Target, an anti-anti-sigma factor from Actinomycetospora: MDVHPRAVRIRMYGDLDAGAAPRLHRVLTDTIAQVVEGPRTSVVRMTIDLEAVDLLAAAGMTVLLRARGVAESHGLDWVVCVNPRGRRALTMAGLDGALLLRR

Starting binder, a nanobody: QVQLVESGGGSVQPGESLRLSCQASGRALGIYPMAWYRQAPGKQRELVARIVSDKVFIYGDSAWGRFTISRDNTRNTVYLQMTSLNVEDTAVYYCNGERPLSPSSSRYESYWGRGTQVTVSS

The predicted pose of the binder on its target:
């Protein structure tokens, strides 16, 4: 059986550092709210595609972690895609488990 | 007020490409989110793609890997480049613009075009 769960993919560019953190927070918060409050309640996965992001700094990681918590509290499946540099940054920060493992 | 006019729809065969355009008139929408939605007969309207900013894009499940949303602020126009079309892409495609009710509001108002028909058949 080929199952294609309903999904929304957010693709981002640029650096996710302290300067970008407030805008990142707003975008993720607004997107979660739109998915939760929209007429379509069947969206079950939210994919954050960071493969085009070269710098993932601690401030950006913090925003992602908080957004994951909010998304999961609404029952949304959370997936983050990173390039090798981003995975290394998350591992060094001890956040690869918290952000990259699916539940 | 803002008016959105879609164009570029038509009939194509499976595997072909189309580029939809959405021309905004009235106030510029260059800093606010713009989106494409579609609705097939008997189905609910679904998000195809949204451009939130020049660095943040959202794609629905139906569009990922095949469709690209873009914006030309000098022409106040949003595009949807569709490739690898199949019969399941047959729908009316609607352009949507959003802006906050006030500068500090989390509430938005939406503007919709009349839609453009895309038909994919062999």
């Amino acid at each position: 059986m080929d199952v294609h769960p309903r999904a929304v993919r957010i693709r981002m560019y640029g650096d996710l550092d302290a300067g970008a953190a407030p805008r990142l927070h707003r975008v993720l918060t607004d997107t979660i709210a739109q998915v939760v409050e929209g007429p379509r309640t069947s969206v079950v996965r939210m994919t954050i595609d960071l493969e085009a992001v070269d710098l993932l700094a601690a401030a950006g990681m913090t925003v992602l972690l908080r957004a994951r918590g909010v998304a999961e509290s609404h029952g949304l499946d959370w997936v983050v895609c990173v390039n090798p540099r981003g995975r290394r940054a998350l591992t060094m920060a001890g956040l690869d488990g918290a952000l990259l493992l699916r539940r | 007020q803002v008016q959105l006019v879609e164009s570029g729809g038509g009939s194509v065969q499976p595997g072909e490409s189309l580029r939809l355009s959405c021309q905004a008139s009235g106030r510029a929408l260059g800093i606010y989110p713009m989106a494409w939605y579609r609705q097939a007969p008997g189905k609910q309207r679904e998000l195809v793609a949204r451009i939130v900013s020049d660095k943040v894009f959202i794609y629905g499940d139906s569009a990922w890997g095949r469709f690209t949303i873009s914006r030309d602020n000098t022409r106040n126009t949003v595009y949807l480049q569709m490739t690898s079309l199949n019969v399941e892409d047959t729908a009316v495609y609607y352009c949507n613009g959003e802006r906050p009710l006030s500068p500090s509001s989390s509430r938005y108002e939406s503007y919709w075009g009349r839609g453009t028909q895309v038909t994919v058949s062999s």

The site spans target strand residues A7 to M12, the adjoining loop residues R6 and Y13, and a helix running through R23, L24, R26, V27, T31 and Q34. Residues are numbered sequentially along each chain, without an antibody scheme.

The binder meets the target's strand edge through CDR2 and nearby framework. Binder K55, F57, Y59 and D61 form backbone hydrogen bonds with target Y13, R11, R9 and A7, respectively. Between them, binder V56 rests on target M12 and V27, and binder I58 on target I10.

All structures and binding changes here come from a computer model judging predicted interfaces, and none is measured. Each step makes substitutions in the binder and compares the result with the template, the best design so far.

## Step 1: positions 52 and 55

Q: What does V52F+K55D do in CDR2?

A: It scores far below the template and is dropped. Binder V52 only grazes target V27, while K55 lies against target Y13. The variant has no reliable pose, so the added bulk and the reversed charge cannot be judged separately.

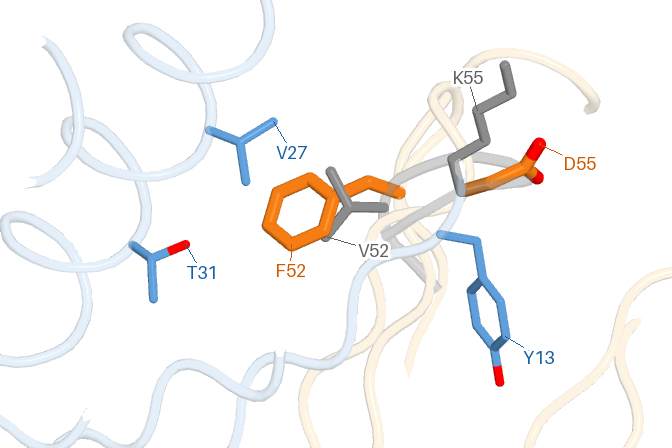
V52F+K55D is laid onto the earlier pose near target Y13, V27 and T31, with old side chains gray, new ones orange and target residues blue. Only one of the repeated predictions is pictured each time, with dashes for its possible hydrogen bonds; the description keeps to bonds found in a majority of the models.

## Step 2: four CDR2 positions

Q: How does V52L+F57V+I58F+Y59Q fare?

A: It is predicted to impair binding severely, and the template stays. Three substitutions fall in the stretch that pairs with target R9 to R11. Changing so much of it may disturb the pairing, but the model finds no convincing pose to show how.

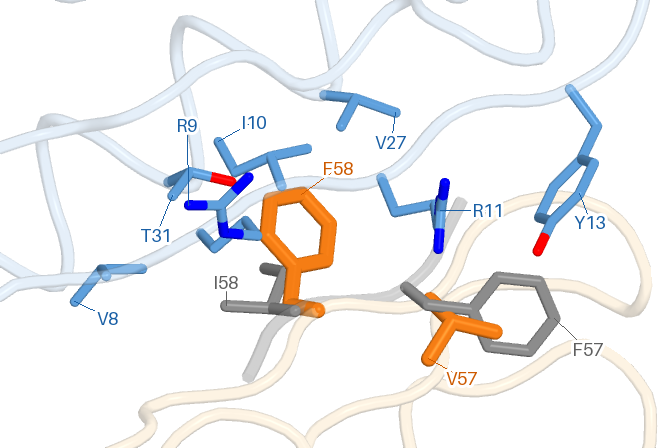
I58F and F57V are laid onto the earlier pose beside target R9, I10, R11 and Y13.

## Step 3: along the strand

Q: And K55G+F57Y+I58F+Y59I?

A: This set also scores far below the template and is discarded. Glycine removes a side chain that touches target Y13 and loosens the backbone, while phenylalanine needs more room over target I10. Either could matter, though the pose is too uncertain to tell.

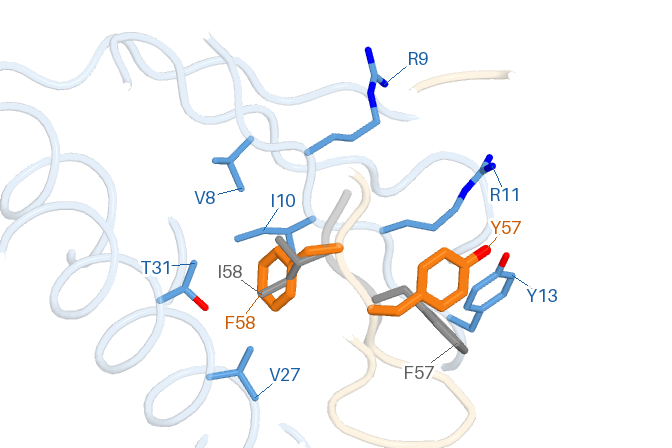
I58F and F57Y are placed on the earlier pose near target I10, R11 and Y13.

## Step 4: positions 58 and 59

Q: What follows from I58K+Y59H?

A: The pair is computed to be highly unfavorable and is not kept. No dependable pose emerges. Lysine puts a charge where isoleucine covers the hydrophobic target I10, a plausible cost, although the loss of binder Y59 may contribute.

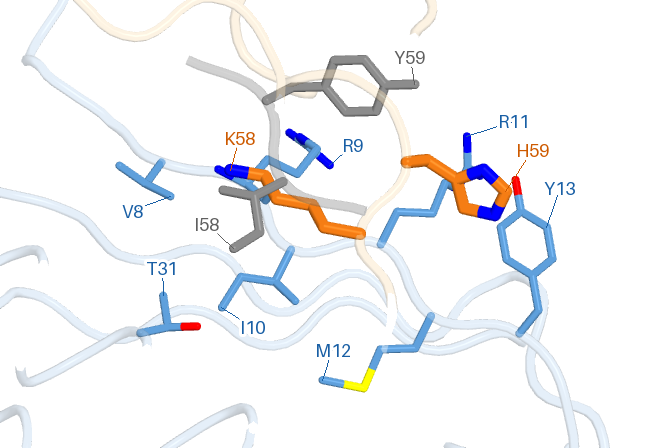
I58K+Y59H is overlaid on the earlier pose alongside target R9, I10 and R11.

## Step 5: CDR2 and CDR3

Q: What is the effect of V52Y+K55F+F57L+E98K?

A: It underperforms badly in silico, leaving the template in place. The binder slides along the strand: its residues 56 and 58 take over the backbone bonds to target R11 and R9. Binder F55 now lies on target M12, R23, L24 and V27, L57 reaches target V8, I10 and T31, and binder D54 gains a salt bridge to target R23. These new contacts apparently do not make up for leaving the original alignment.

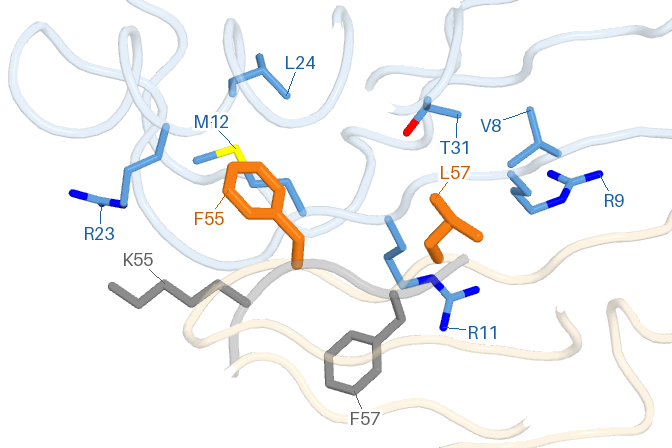
K55F and F57L are shown among target V8, M12, R23, L24 and T31.

## Step 6: all three CDRs

Q: How does A28T+L29D+F57M+S104G compare?

A: It scores below the template and is set aside. Only position 57 has steady target contacts. The pose moves, so binder M57 bonds to the backbone of target Y13 instead of R11, and binder V56 leaves target V27. The shift may explain the loss, but its cause is not isolated.

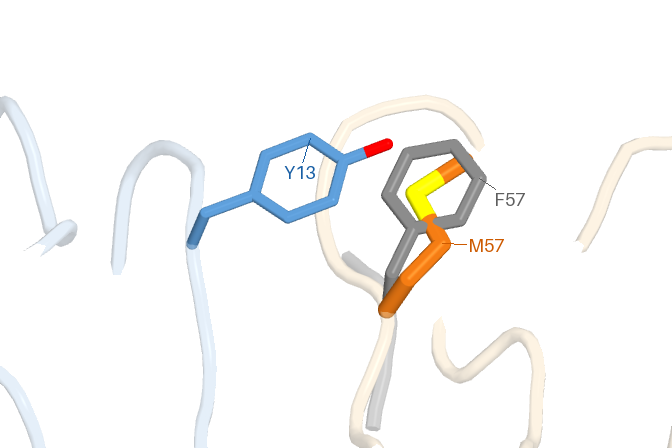
F57M is shown beside target Y13, with the old binder laid onto the new pose.

## Step 7: position 100

Q: What does P100R do in CDR3?

A: It is predicted to improve binding and becomes the template. Binder P100 has no lasting contact, while the arginine sits near target R26. Like charges should repel, so this contact does not explain the gain.

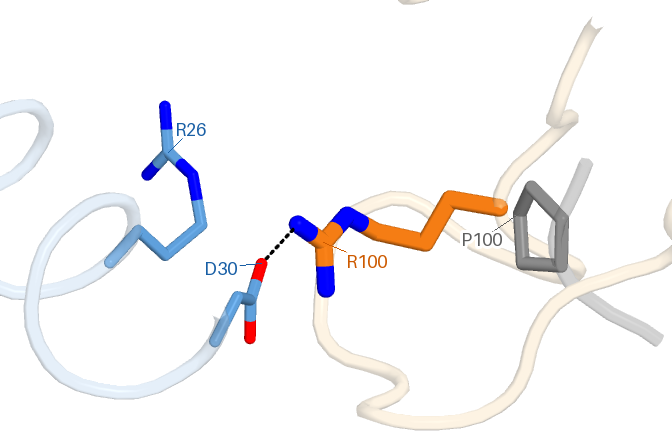
P100R is shown with target R26 and D30.

## Step 8: positions 57 and 58

Q: How does the model treat F57M+I58V?

A: The variant is much less likely to bind, by the model, and is dropped. Binder M57 keeps the backbone bond to target R11 and the contact with Y13, and V58 still touches target I10. Trimming two neighboring side chains may thin the packing, but the contacts show no clear cause.

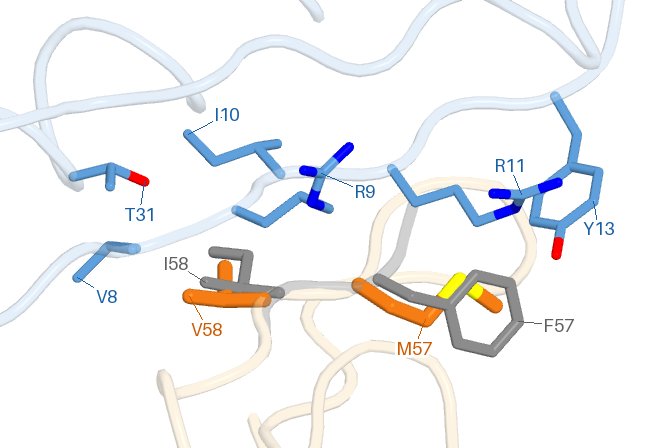
F57M+I58V is shown against target I10, R11 and Y13.

## Step 9: aromatics and charges

Q: What comes of R50L+F57Y+Y59F+E98K?

A: It is computed to be unfavorable, so the template stands. The aromatic swaps preserve the backbone bonds to target R11 and R9. Position 50 loses its faint touch on target Q34, and binder W64 loses contact with target R11. Either loss might contribute.

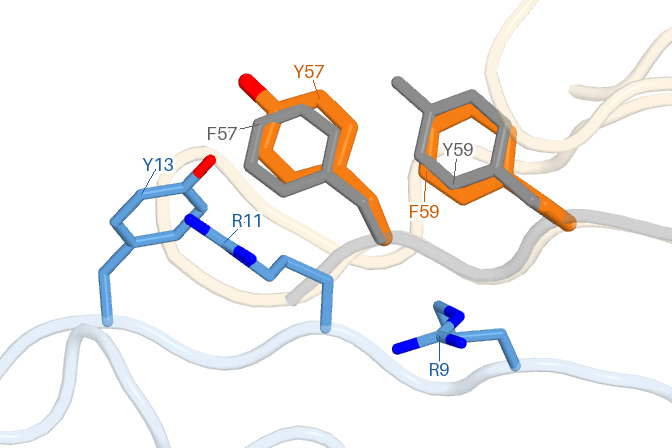
F57Y and Y59F are shown with target R9, R11 and Y13.

## Step 10: positions 53 and 59

Q: What about S53N+Y59R?

A: The pair scores far below the template and is not retained. Binder S53 has no steady contact, whereas Y59 pairs with target R9. An arginine there could be repelled by the arginine-rich strand, though no trustworthy pose supports that inference.

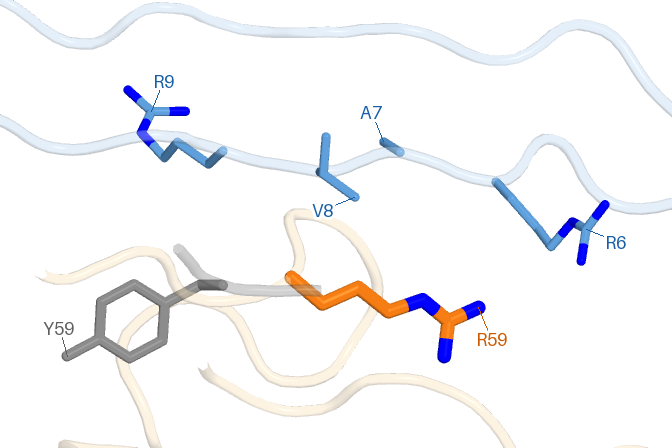
Y59R is laid onto the earlier pose near target R6, A7, V8 and R9.

## Step 11: position 55

Q: How does K55V perform alone?

A: It underperforms in silico, and lysine stays. Valine keeps both the backbone bond and the contact with target Y13. Lysine's longer chain may cover that ring better, a difference the contacts do not resolve.

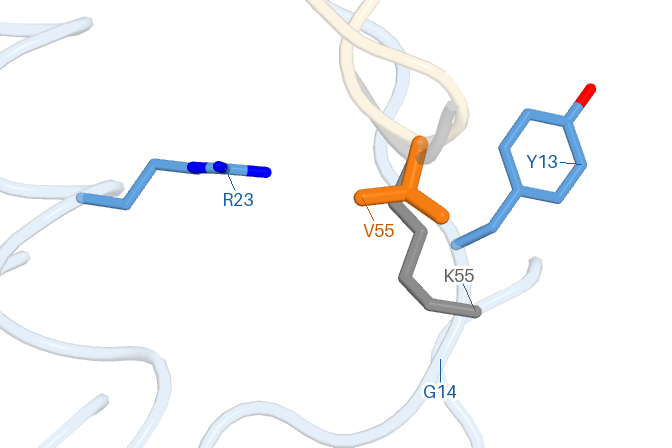
K55V is shown near target Y13, G14 and R23.

## Step 12: CDR1 and CDR3

Q: What happens with L29F+R100P+S106D+Y108K?

A: It scores about level with the template, which is kept. Restoring proline removes the approach to target R26, and the other positions have no steady contact before or after. They may offset the loss of binder R100, but the contacts do not show how.

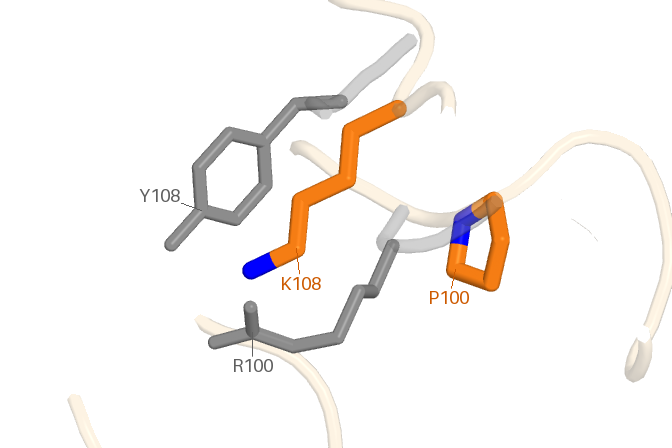
R100P and Y108K are shown with the old binder laid onto the new pose and no target residue close enough to draw.

## Step 13: position 100 again

Q: What does R100Y do?

A: It is predicted to impair binding, so arginine remains. Tyrosine removes the like-charge pairing with target R26 and only brushes target D30. Arginine might suit the acidic D30 better than tyrosine or proline does, but no salt bridge is seen.

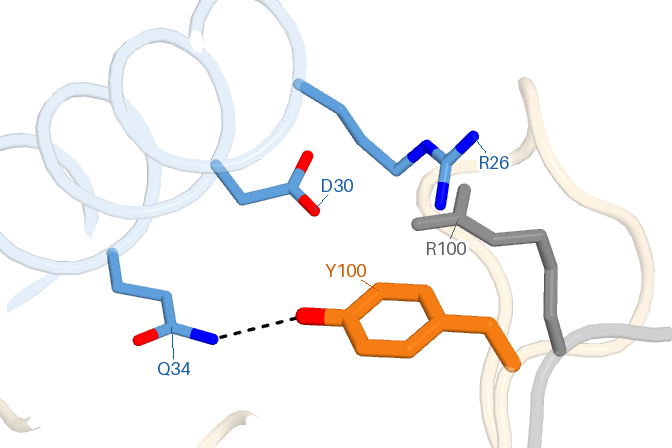
R100Y is shown with target R26, D30 and Q34.

## Step 14: positions 56 and 57

Q: How does V56I+F57M fare?

A: It outperforms the template in silico and replaces it. Binder I56 retains valine's contacts with target M12 and V27 and extends to R23 and L24. M57 keeps phenylalanine's contacts, while binder D61 gains packing on target R6 and a hydrogen bond to the backbone of A7. Fuller packing between strand and helix is a plausible reason, though neither substitution is tested alone.

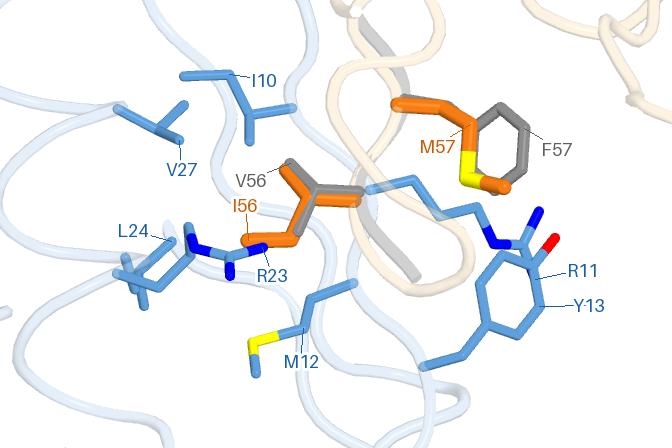
V56I+F57M is shown among target M12, Y13, R23, L24 and V27.

## Step 15: position 58

Q: What is the result of I58L?

A: It is computed to be unfavorable and is dropped. In this template, binder I58 touches target I10 and V27, but leucine reaches only I10, and binder D61 loses its recent gains. Branching next to the backbone, which leucine lacks, generally suits strands and may matter here.

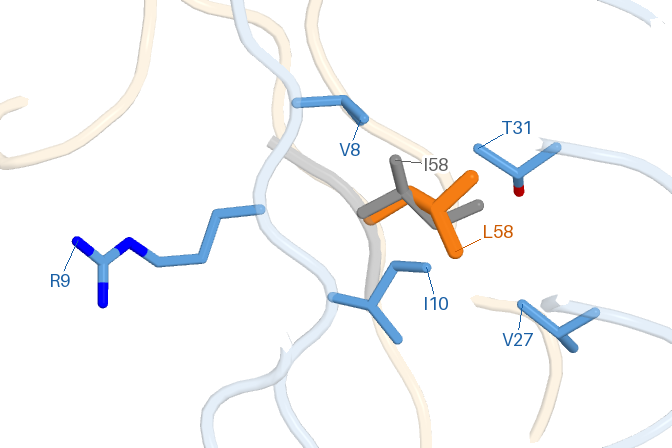
I58L is shown near target I10, V27 and T31.

## Step 16: positions 33 and 108

Q: How does P33A+Y108K compare?

A: Predicted binding is essentially unchanged, and the template holds. Position 33 makes no steady contact, and position 108 gives up a marginal one with target D30. Binder Y32 gains contact with target R26, and binder V52 and S53 with target R23, perhaps balancing the loss of binder D61's recent gains.

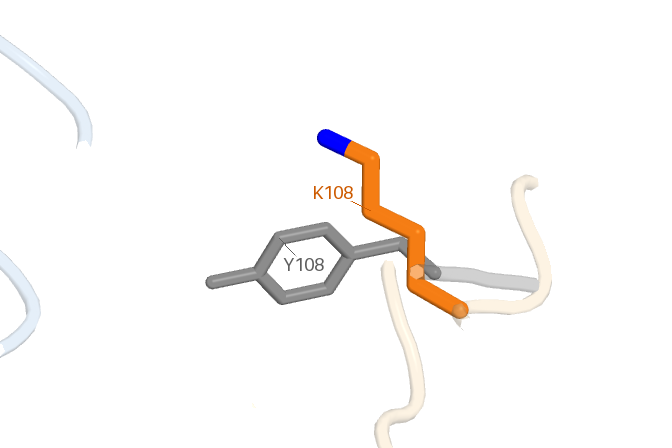
Y108K is shown with the old binder laid onto the new pose and no target residue within drawing range.

## Step 17: position 58 again

Q: What does I58W do?

A: It scores far below the template and is discarded. The model cannot settle on a pose. Tryptophan is probably too large for the space isoleucine occupies against target I10 and V27, consistent with the earlier variants carrying I58F.

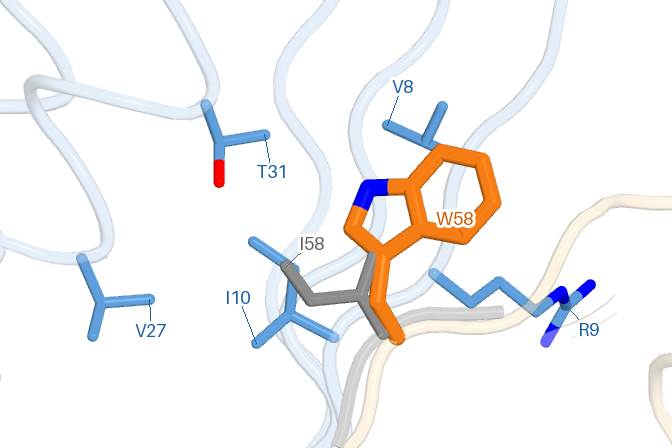
I58W is laid out beside target I10, V27 and T31.

## Step 18: across the CDRs

Q: What follows from Y32S+I58V+Y108K+E109Y?

A: The variant is more likely to bind, by the model, and becomes the template. Binder V58 holds target I10 but loses V27, and the other three new residues make no steady contact. The contacts do not explain the gain. M57 and V58 fare poorly together in step 8, so their surroundings, now including binder I56, seem to matter.

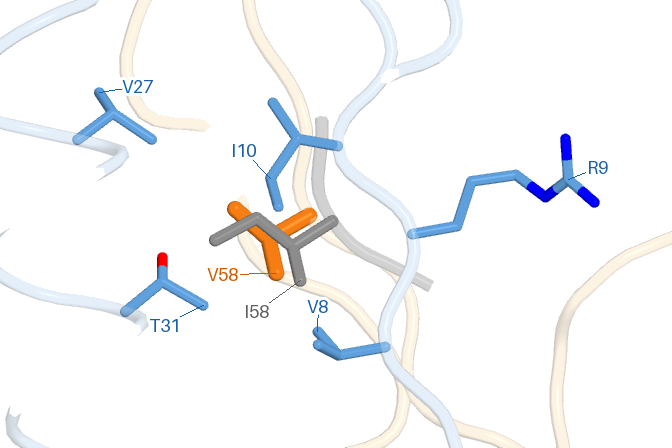
I58V is shown near target I10, V27 and T31.

## What this target wants

The best design comes from step 18 and carries Y32S+V56I+F57M+I58V+P100R+Y108K+E109Y. It scores far above the start, with a confidently predicted interface.

Final binder: QVQLVESGGGSVQPGESLRLSCQASGRALGISPMAWYRQAPGKQRELVARIVSDKIMVYGDSAWGRFTISRDNTRNTVYLQMTSLNVEDTAVYYCNGERRLSPSSSRKYSYWGRGTQVTVSS

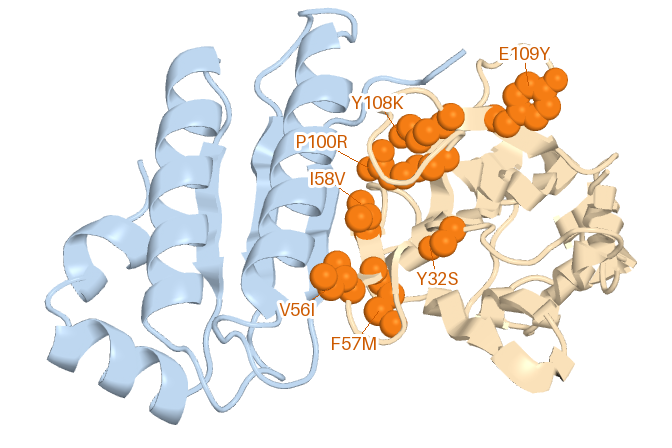
The final complex shows the target in pale blue, the binder in pale orange and the side chains that differ from the start as orange spheres.

The predictions favor a binder that pairs with the target's strand edge in the original alignment, with binder positions 55, 57, 59 and 61 bonding to the backbone of target Y13, R11, R9 and A7. Position 56 suits a branched hydrophobic side chain, with isoleucine reaching target M12, R23, L24 and V27. Position 58 suits isoleucine or, in the right surroundings, valine over target I10.

Against target Y13, the model prefers lysine to valine at 55 and accepts phenylalanine or, depending on context, methionine at 57. The best design also keeps binder Y59, with binder W64 on target R9 and R11, V52 on target V27, and R50 hydrogen-bonded to target Q34. Arginine is favored at 100 for reasons that remain unclear.

The predictions argue against leucine or large aromatics at 58 and against combinations that shift the strand pairing. More tentatively, since these come only with other substitutions, they also disfavor a positive charge at 58 or 59.